The target is Immunity protein 51 of a polymorphic toxin system from Actinomycetes.

Target sequence: MIFTIGGGEQPETVENVDAEVRFPDGSRWSATFFTLAEVGRLMANWARTGEYGGGRYFWCSDGVVVRDPGVESMTAVLAELHREGSLRDVLKRLEEPAG

Starting minibinder: SVLDPRVEQETYNLTPEQPIEKIKRLAERFGYEVDRELLERVFGLPDGSYADTFMARTMIKVERWAGAGASPEEIRRVFRLDFAIARSYLERNQ

Predicted complex (target, then binder):
Amino acid sequence: MIFTIGGGEQPETVENVDAEVRFPDGSRWSATFFTLAEVGRLMANWARTGEYGGGRYFWCSDGVVVRDPGVESMTAVLAELHREGSLRDVLKRLEEPAG
Amino acid sequence: SVLDPRVEQETYNLTPEQPIEKIKRLAERFGYEVDRELLERVFGLPDGSYADTFMARTMIKVERWAGAGASPEEIRRVFRLDFAIARSYLERNQ
Repeated sequence: MIFTIGGGEQPETVENVDAEVRFPDGSRWSATFFTLAEVGRLMANWARTGEYGGGRYFWCSDGVVVRDPGVESMTAVLAELHREGSLRDVLKRLEEPAG
Repeated sequence: SVLDPRVEQETYNLTPEQPIEKIKRLAERFGYEVDRELLERVFGLPDGSYADTFMARTMIKVERWAGAGASPEEIRRVFRLDFAIARSYLERNQ
């Protein structure tokens, strides 16, 4: 799986990060990780800006909310979902390009 | 294995005009009206690290999803969320 971070970010402390998982069949799957703390900060700020119902909700179609920051923590969550057989239910499948 | 983690780190050492125009052109392809004032604030920050983060998150994600055939509506949702995240960042760091 591939995590994409910005130049000023550290893999050990990221709280909001995109990931792509490629399965052996060639299919690509997307997840966006947020820590619960980061979700809370977003919703509190949106109470001031009015976004997402003024922070009454948070919604991300490929979102996974985790407790602990960092790529290692997020990988462990996905490993557990994989062992449970739930990984494909949680991730968003990206269709193959037509051409 | 599918769960072996890899990290790709992106740095955009660009003048503000180039990334703003790239974002605008990409958003126009999918019918999303950019908040230009917001982008100017993001790329005007004295520390470029958040501009790098925004580019890596938003532009790469949009390009990956578009290349994989995501609908314009799905792409607009990515833009909507990531602009809301950028606004939250700017509010917290003022």

All structures and binding effects here were predicted by a model, so experiments might show something different.

## Variant 1: position 87

With p.Arg87Asn, predicted binding was essentially unchanged. Binder Arg87, in helix 4, had formed a salt bridge with target Glu51. Asparagine hydrogen-bonded to the same residue, suggesting that a neutral polar partner sufficed. The starting design remained the parent.

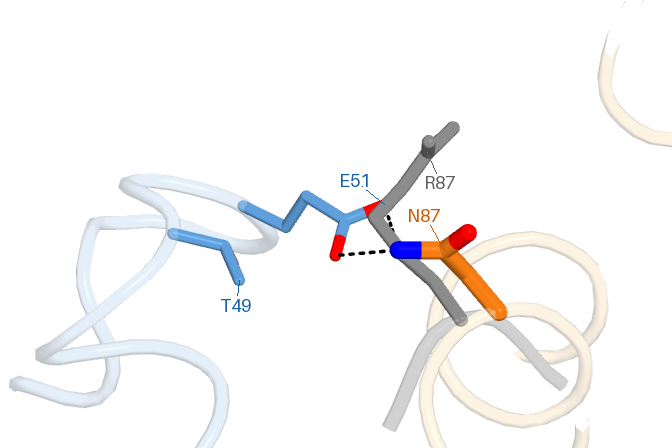
p.Arg87Asn near target Thr49 and Glu51, with the old side chain gray, the new one orange and target residues blue. In every panel, a dashed line is a polar contact in that particular model; the discussion ignores those that don't recur across predictions.

## Variant 2: positions 19 and 68

Together, p.Pro19Gly and p.Ala68Ser improved predicted binding, and both were carried forward. Position 19, in helix 1, had no stable target contact before or after. In helix 3, Ser68 still lay against target Leu94 and Glu95 and added a hydrogen bond to target Arg28. Binder Glu91 also gained a salt bridge to target Arg48. The new hydroxyl may have helped, but neither mutation was tested alone.

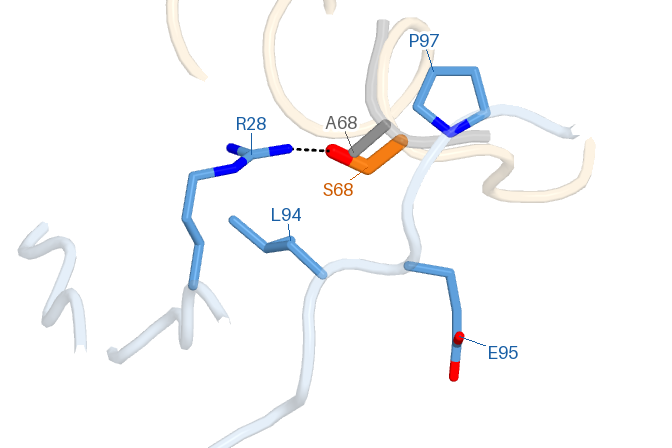
p.Ala68Ser beside target Arg28, Leu94, Glu95 and Pro97.

## Variant 3: position 65

p.Trp65Tyr greatly reduced predicted binding. Trp65, in helix 3, had hydrogen-bonded to target Ser30 and nestled against target Asp62, Lys92 and Leu94. Tyrosine kept only the Lys92 contact, and binder Ser68 lost its bond to target Arg28. Aromatic character was apparently insufficient without the indole's size and hydrogen-bonding geometry.

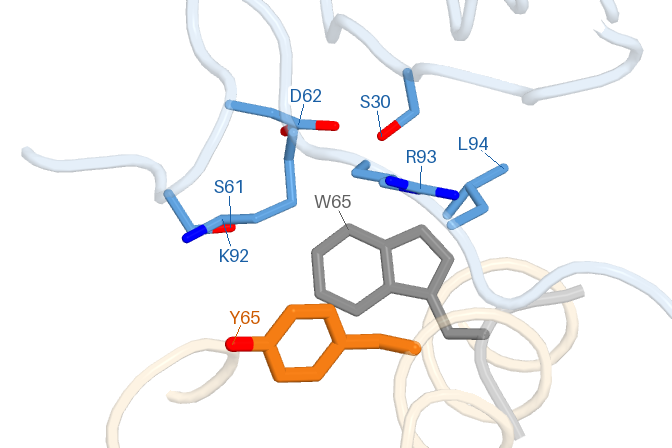
p.Trp65Tyr among target Ser30, Asp62, Lys92 and Leu94.

## Variant 4: positions 49 and 65

Combining p.Ser49Asn with p.Trp65Asp reduced predicted binding. Asn49, in helix 3, made closer contact with target Gly8, but Asp65 merely grazed target Leu94, and binder Glu74 lost its salt bridge to target Lys92. Given the tyrosine result, removing the indole was the likelier cause.

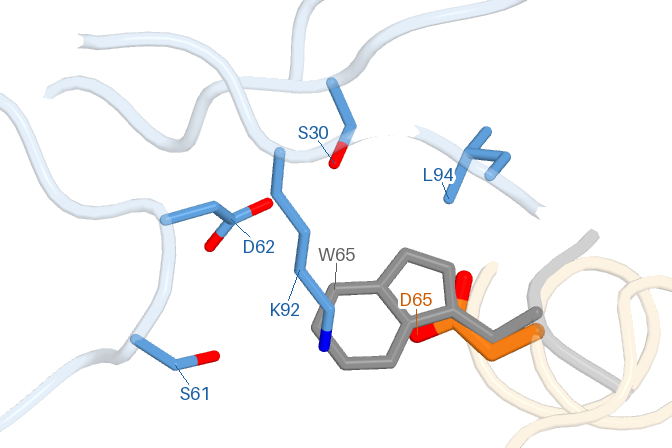
p.Trp65Asp with target Ser30, Asp62, Lys92 and Leu94.

## Variant 5: positions 7 and 10

The binder strand mutations p.Val7Met and p.Glu10Leu reduced predicted binding. Val7 had touched target Ile5, Pro11 and Val71, and methionine lost Val71. Leu10 gained packing against target Thr4 but lacked the parent's backbone hydrogen bond to target Gly7. Compact, β-branched valine may have seated the strand better, though the two effects were not separated.

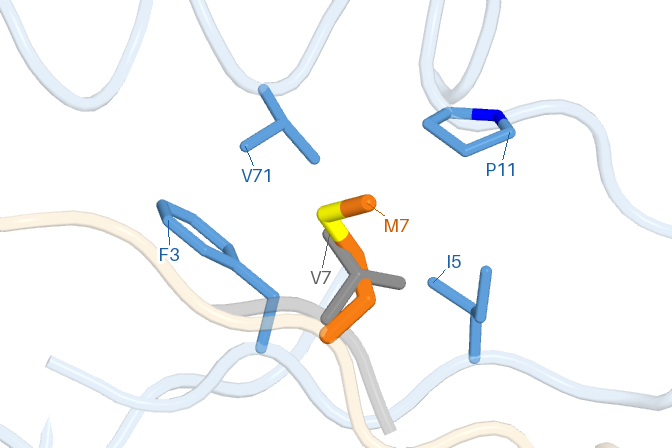
p.Val7Met near target Phe3, Ile5, Pro11 and Val71.

## Variant 6: positions 5 and 10

p.Pro5Val plus p.Glu10Pro left predicted binding about the same, and neither was kept. Val5 covered target Phe3 and Thr75 as proline had. Pro10, which has no backbone NH, lost the hydrogen bonds to target Ile5 and Gly7 but rested against target Thr4. Gains elsewhere, including a salt bridge from binder Arg57 to target Asp18, may have compensated.

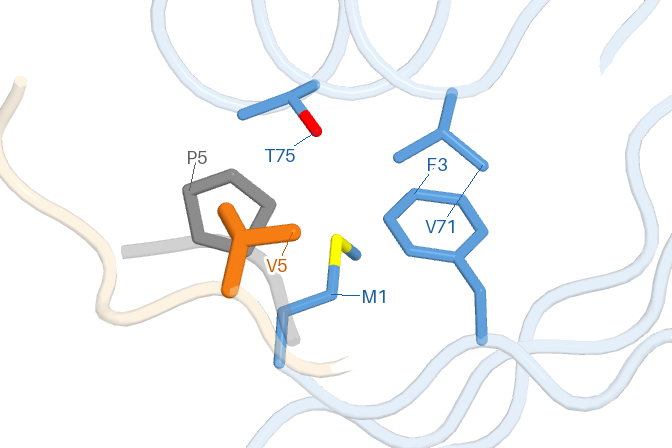
p.Pro5Val beside target Met1, Phe3, Val71 and Thr75.

## Variant 7: positions 5 and 60

After p.Pro5Leu and p.Ile60Trp, predicted binding was reduced. Leu5 retained the contacts with target Phe3 and Thr75, while bulky Trp60, in helix 3, only skimmed target Thr4 and Glu20. Binder Val2 lost its hold on target Met1 and Phe23, so a loosened N-terminus may have contributed.

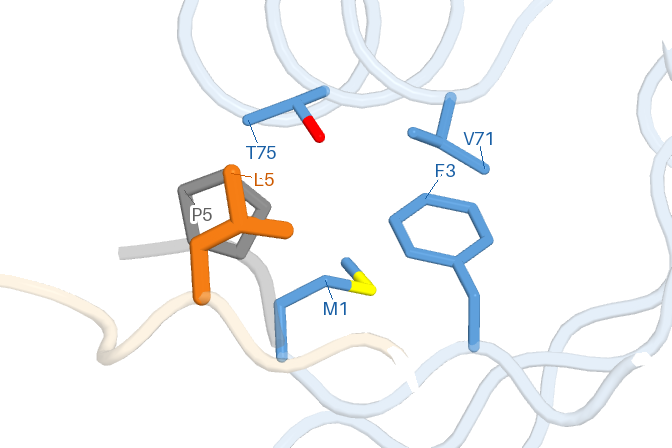
p.Pro5Leu beside target Met1, Phe3, Val71 and Thr75.

## Variant 8: positions 10 and 60

Pairing p.Glu10Leu with p.Ile60Pro improved predicted binding, giving a new parent. This time Leu10 lay against target Thr4 while preserving the backbone bonds to target Ile5 and Gly7. Leucine plausibly suited threonine's methyl group, although it had not rescued variant 5. Pro60, like isoleucine, hardly reached target Thr4. Proline usually strains a helix, and the contacts did not reveal its contribution.

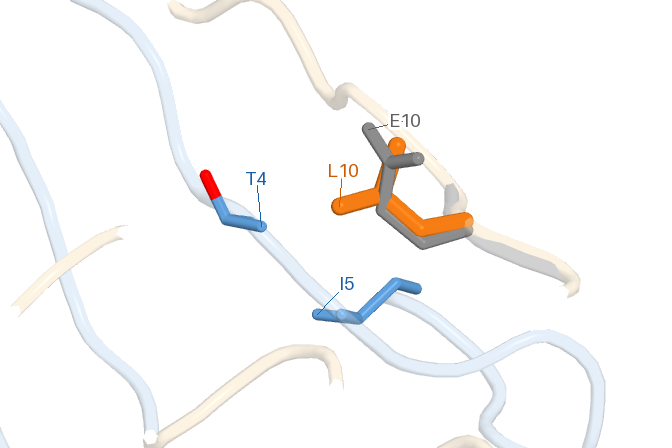
p.Glu10Leu next to target Thr4 and Ile5.

## Variant 9: positions 9 and 68

With p.Gln9Asn and p.Ser68Lys, predicted binding was sharply reduced. From the binder strand, Gln9 had hydrogen-bonded to the backbone of target Gly6, Gly7 and Glu9. The shorter asparagine kept only its packing against target Ile5. Lys68 gained a salt bridge to target Glu96 but approached the positively charged target Arg28. Lost reach, charge repulsion or both could have been responsible.

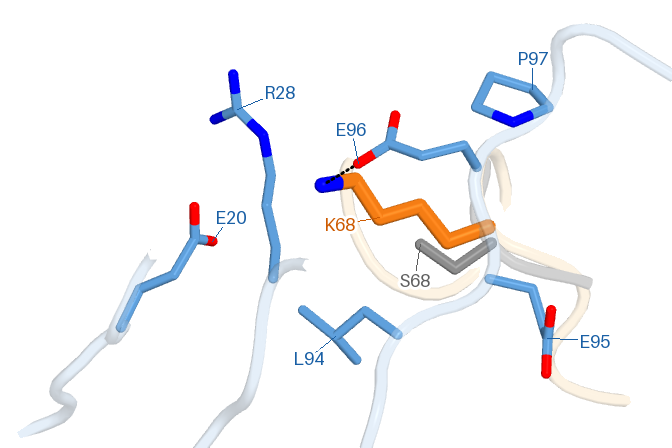
p.Ser68Lys among target Arg28, Leu94, Glu95 and Glu96.

## Variant 10: positions 8 and 9

p.Glu8Asp and p.Gln9Asp brought a large reduction in predicted binding. Asp8 maintained the strand's backbone bonds to target Phe3 and Ile5, whereas Asp9 lost glutamine's bonds to the target's glycine-rich loop. As in variant 9, this suggested that position 9 needed a long hydrogen-bond donor, though neither variant isolated it.

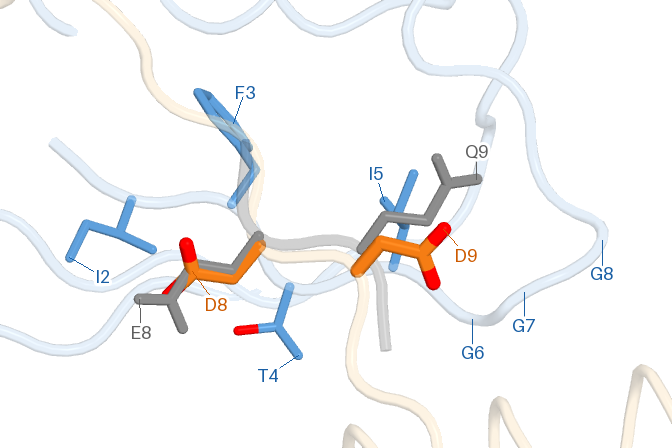
p.Glu8Asp and p.Gln9Asp along target Ile2 through Gly8.

## Variant 11: position 88

On its own, p.Ser88Asn strongly reduced predicted binding. Ser88, in helix 4, had hydrogen-bonded to target Asn45. Asn88 instead bonded to the backbone of target Arg93, elsewhere on the surface. The binder had apparently shifted its modelled position, perhaps because the larger amide fitted poorly at the original site.

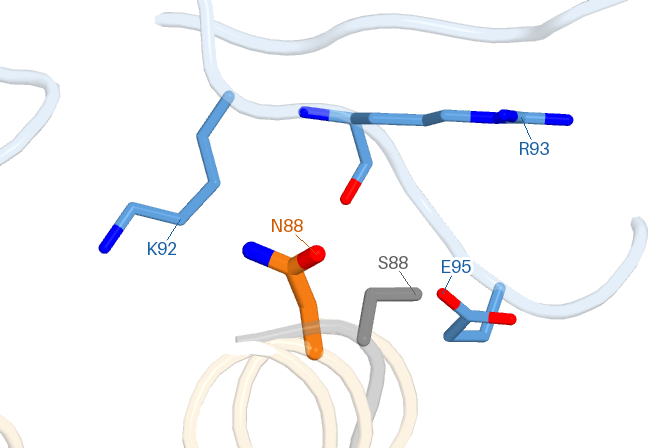
p.Ser88Asn near target Lys92, Arg93 and Glu95, with the parent overlaid on the new pose.

## Variant 12: positions 1 and 56

For p.Ser1Gln with p.Ala56Thr, predicted binding was greatly reduced. The previously unengaged position 1 now brushed target Phe23, Pro24 and His82. Thr56, in helix 3, made only glancing contact with target Thr4, Ile5 and Gly6, as alanine had. Binder Thr53 lost contact with target Glu9, but other contacts formed, leaving the size of the drop unexplained.

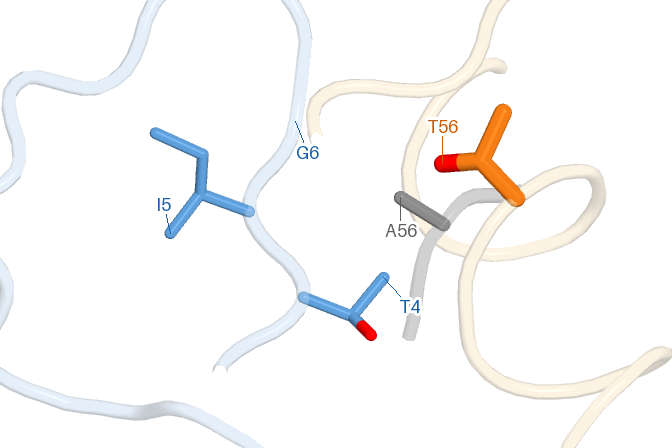
p.Ala56Thr facing target Thr4, Ile5 and Gly6.

## Variant 13: positions 10 and 57

Introducing p.Leu10Tyr and p.Arg57Asn reduced predicted binding. Tyr10 preserved leucine's backbone bonds and its contact with target Thr4. Position 57, in helix 3, touched target Asn16 only lightly either way. The contacts offered no clear cause, though removing a positive charge near target Asp18 might have mattered.

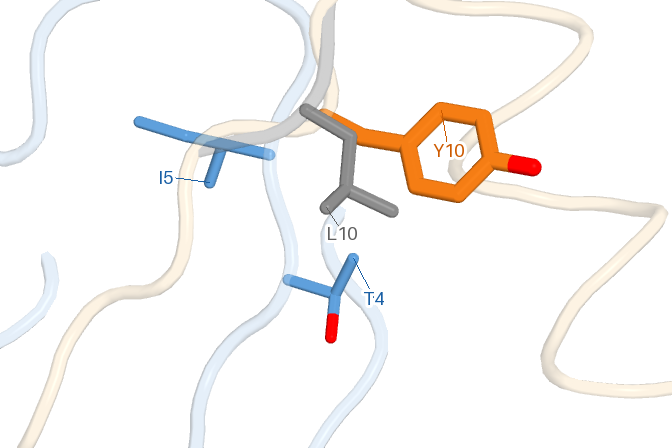
p.Leu10Tyr next to target Thr4 and Ile5.

## Variant 14: position 82

p.Asp82Gln improved predicted binding and joined the parent. Neither side chain at this helix 4 position made lasting contact with the target. Elsewhere, binder Ala56 settled against target Ile5 and binder Lys61 gained a hydrogen bond to target Ser30, while binder Ile85 lost contact with target Phe34. The benefit was probably indirect, perhaps because glutamine favors helices more than aspartate does.

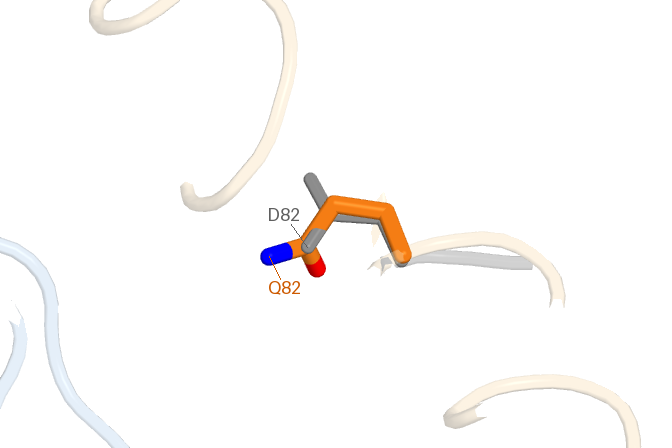
p.Asp82Gln, with no target residue close enough to draw.

## Variant 15: positions 65 and 84

When p.Trp65Asn accompanied p.Ala84Met, predicted binding was reduced. Asn65 lost the bond to target Ser30 and scarcely reached target Lys92 and Leu94. Met84, in helix 4, retained alanine's contacts with target Trp46 and Tyr52 but lost target Glu51, and binder Leu81 came away from target Trp46. The missing indole was again a likely cause, possibly alongside crowding by methionine.

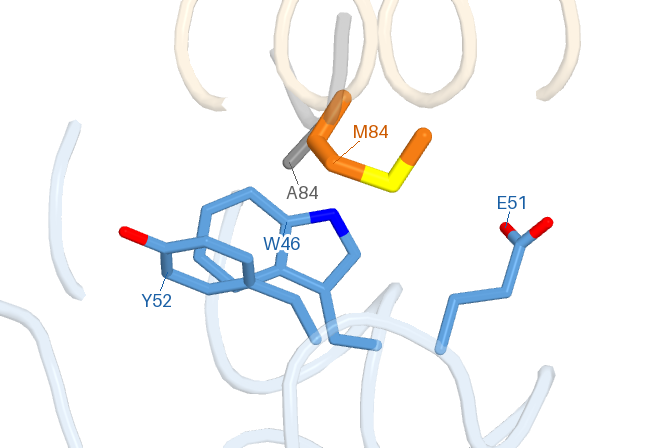
p.Ala84Met beside target Trp46, Glu51 and Tyr52.

## Variant 16: positions 57 and 81

p.Arg57Gln together with p.Leu81Tyr reduced predicted binding by a wide margin. Gln57 still bonded to the backbone of target Asn16 but lost this parent's salt bridge to target Glu9. In helix 4, Tyr81 gave up leucine's packing against target Trp46 and Tyr52, despite keeping a backbone hydrogen bond to the latter. Either the lost charge or an ill-fitting ring could have been costly.

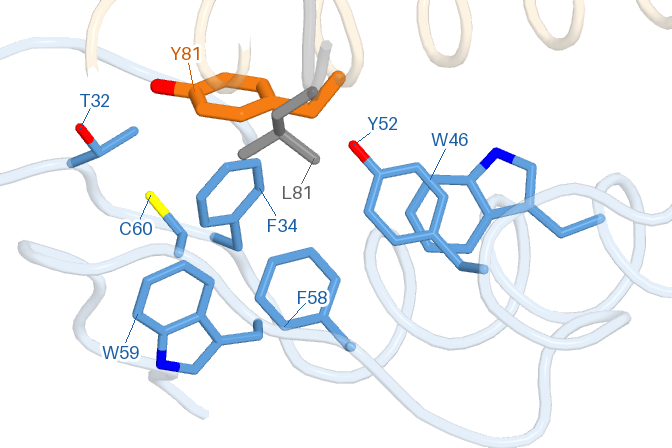
p.Leu81Tyr among target Phe34, Trp46, Tyr52 and Cys60.

## The resulting design

Variant 14 was the best overall, with predicted binding greatly improved over the start. It carried p.Glu10Leu, p.Pro19Gly, p.Ile60Pro, p.Ala68Ser and p.Asp82Gln.

Final sequence: SVLDPRVEQLTYNLTPEQGIEKIKRLAERFGYEVDRELLERVFGLPDGSYADTFMARTMPKVERWAGSGASPEEIRRVFRLQFAIARSYLERNQ

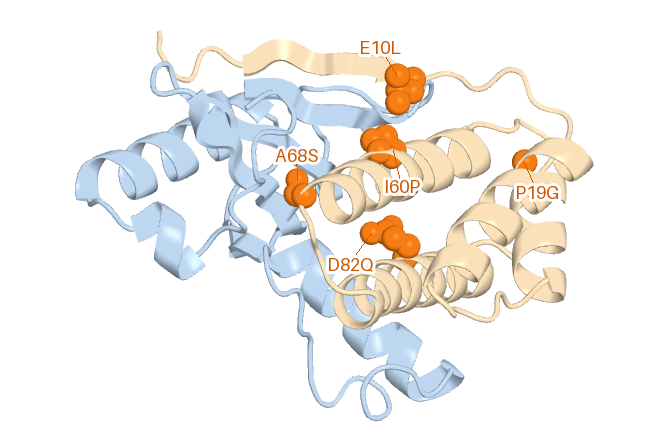
The final complex, with the target pale blue, the binder pale orange and side chains that differ from the start as orange spheres.

## What the target wants

The predictions favored a binder strand whose backbone, at positions 6, 8 and 10, paired with the target's N-terminal segment. Along it, they favored compact hydrophobic Val7, a Gln9 long enough to bond to the target's glycine-rich loop, and Leu10 against target Thr4.

In binder helix 3, the clearest preference was for the broad indole of Trp65. The best model also placed positively charged Arg57, Lys61 and Arg64 against target Glu9, Asp18, Glu20 and Asp62, with small, polar Ser68 further along. In helix 4, it used aliphatic Leu81 and small Ala84 against target Trp46 and Tyr52, and binder Ser88 against target Asn45. Position 87 tolerated a neutral amide, and glutamine was preferred to aspartate at position 82, outside the interface.

The predictions argued most directly against replacing Trp65 or enlarging Ser88 to asparagine. Shortening Gln9, adding bulk at positions 7, 56, 81 or 84, neutralizing Arg57 and placing lysine at position 68 also looked unfavorable, although that evidence came only from paired mutations.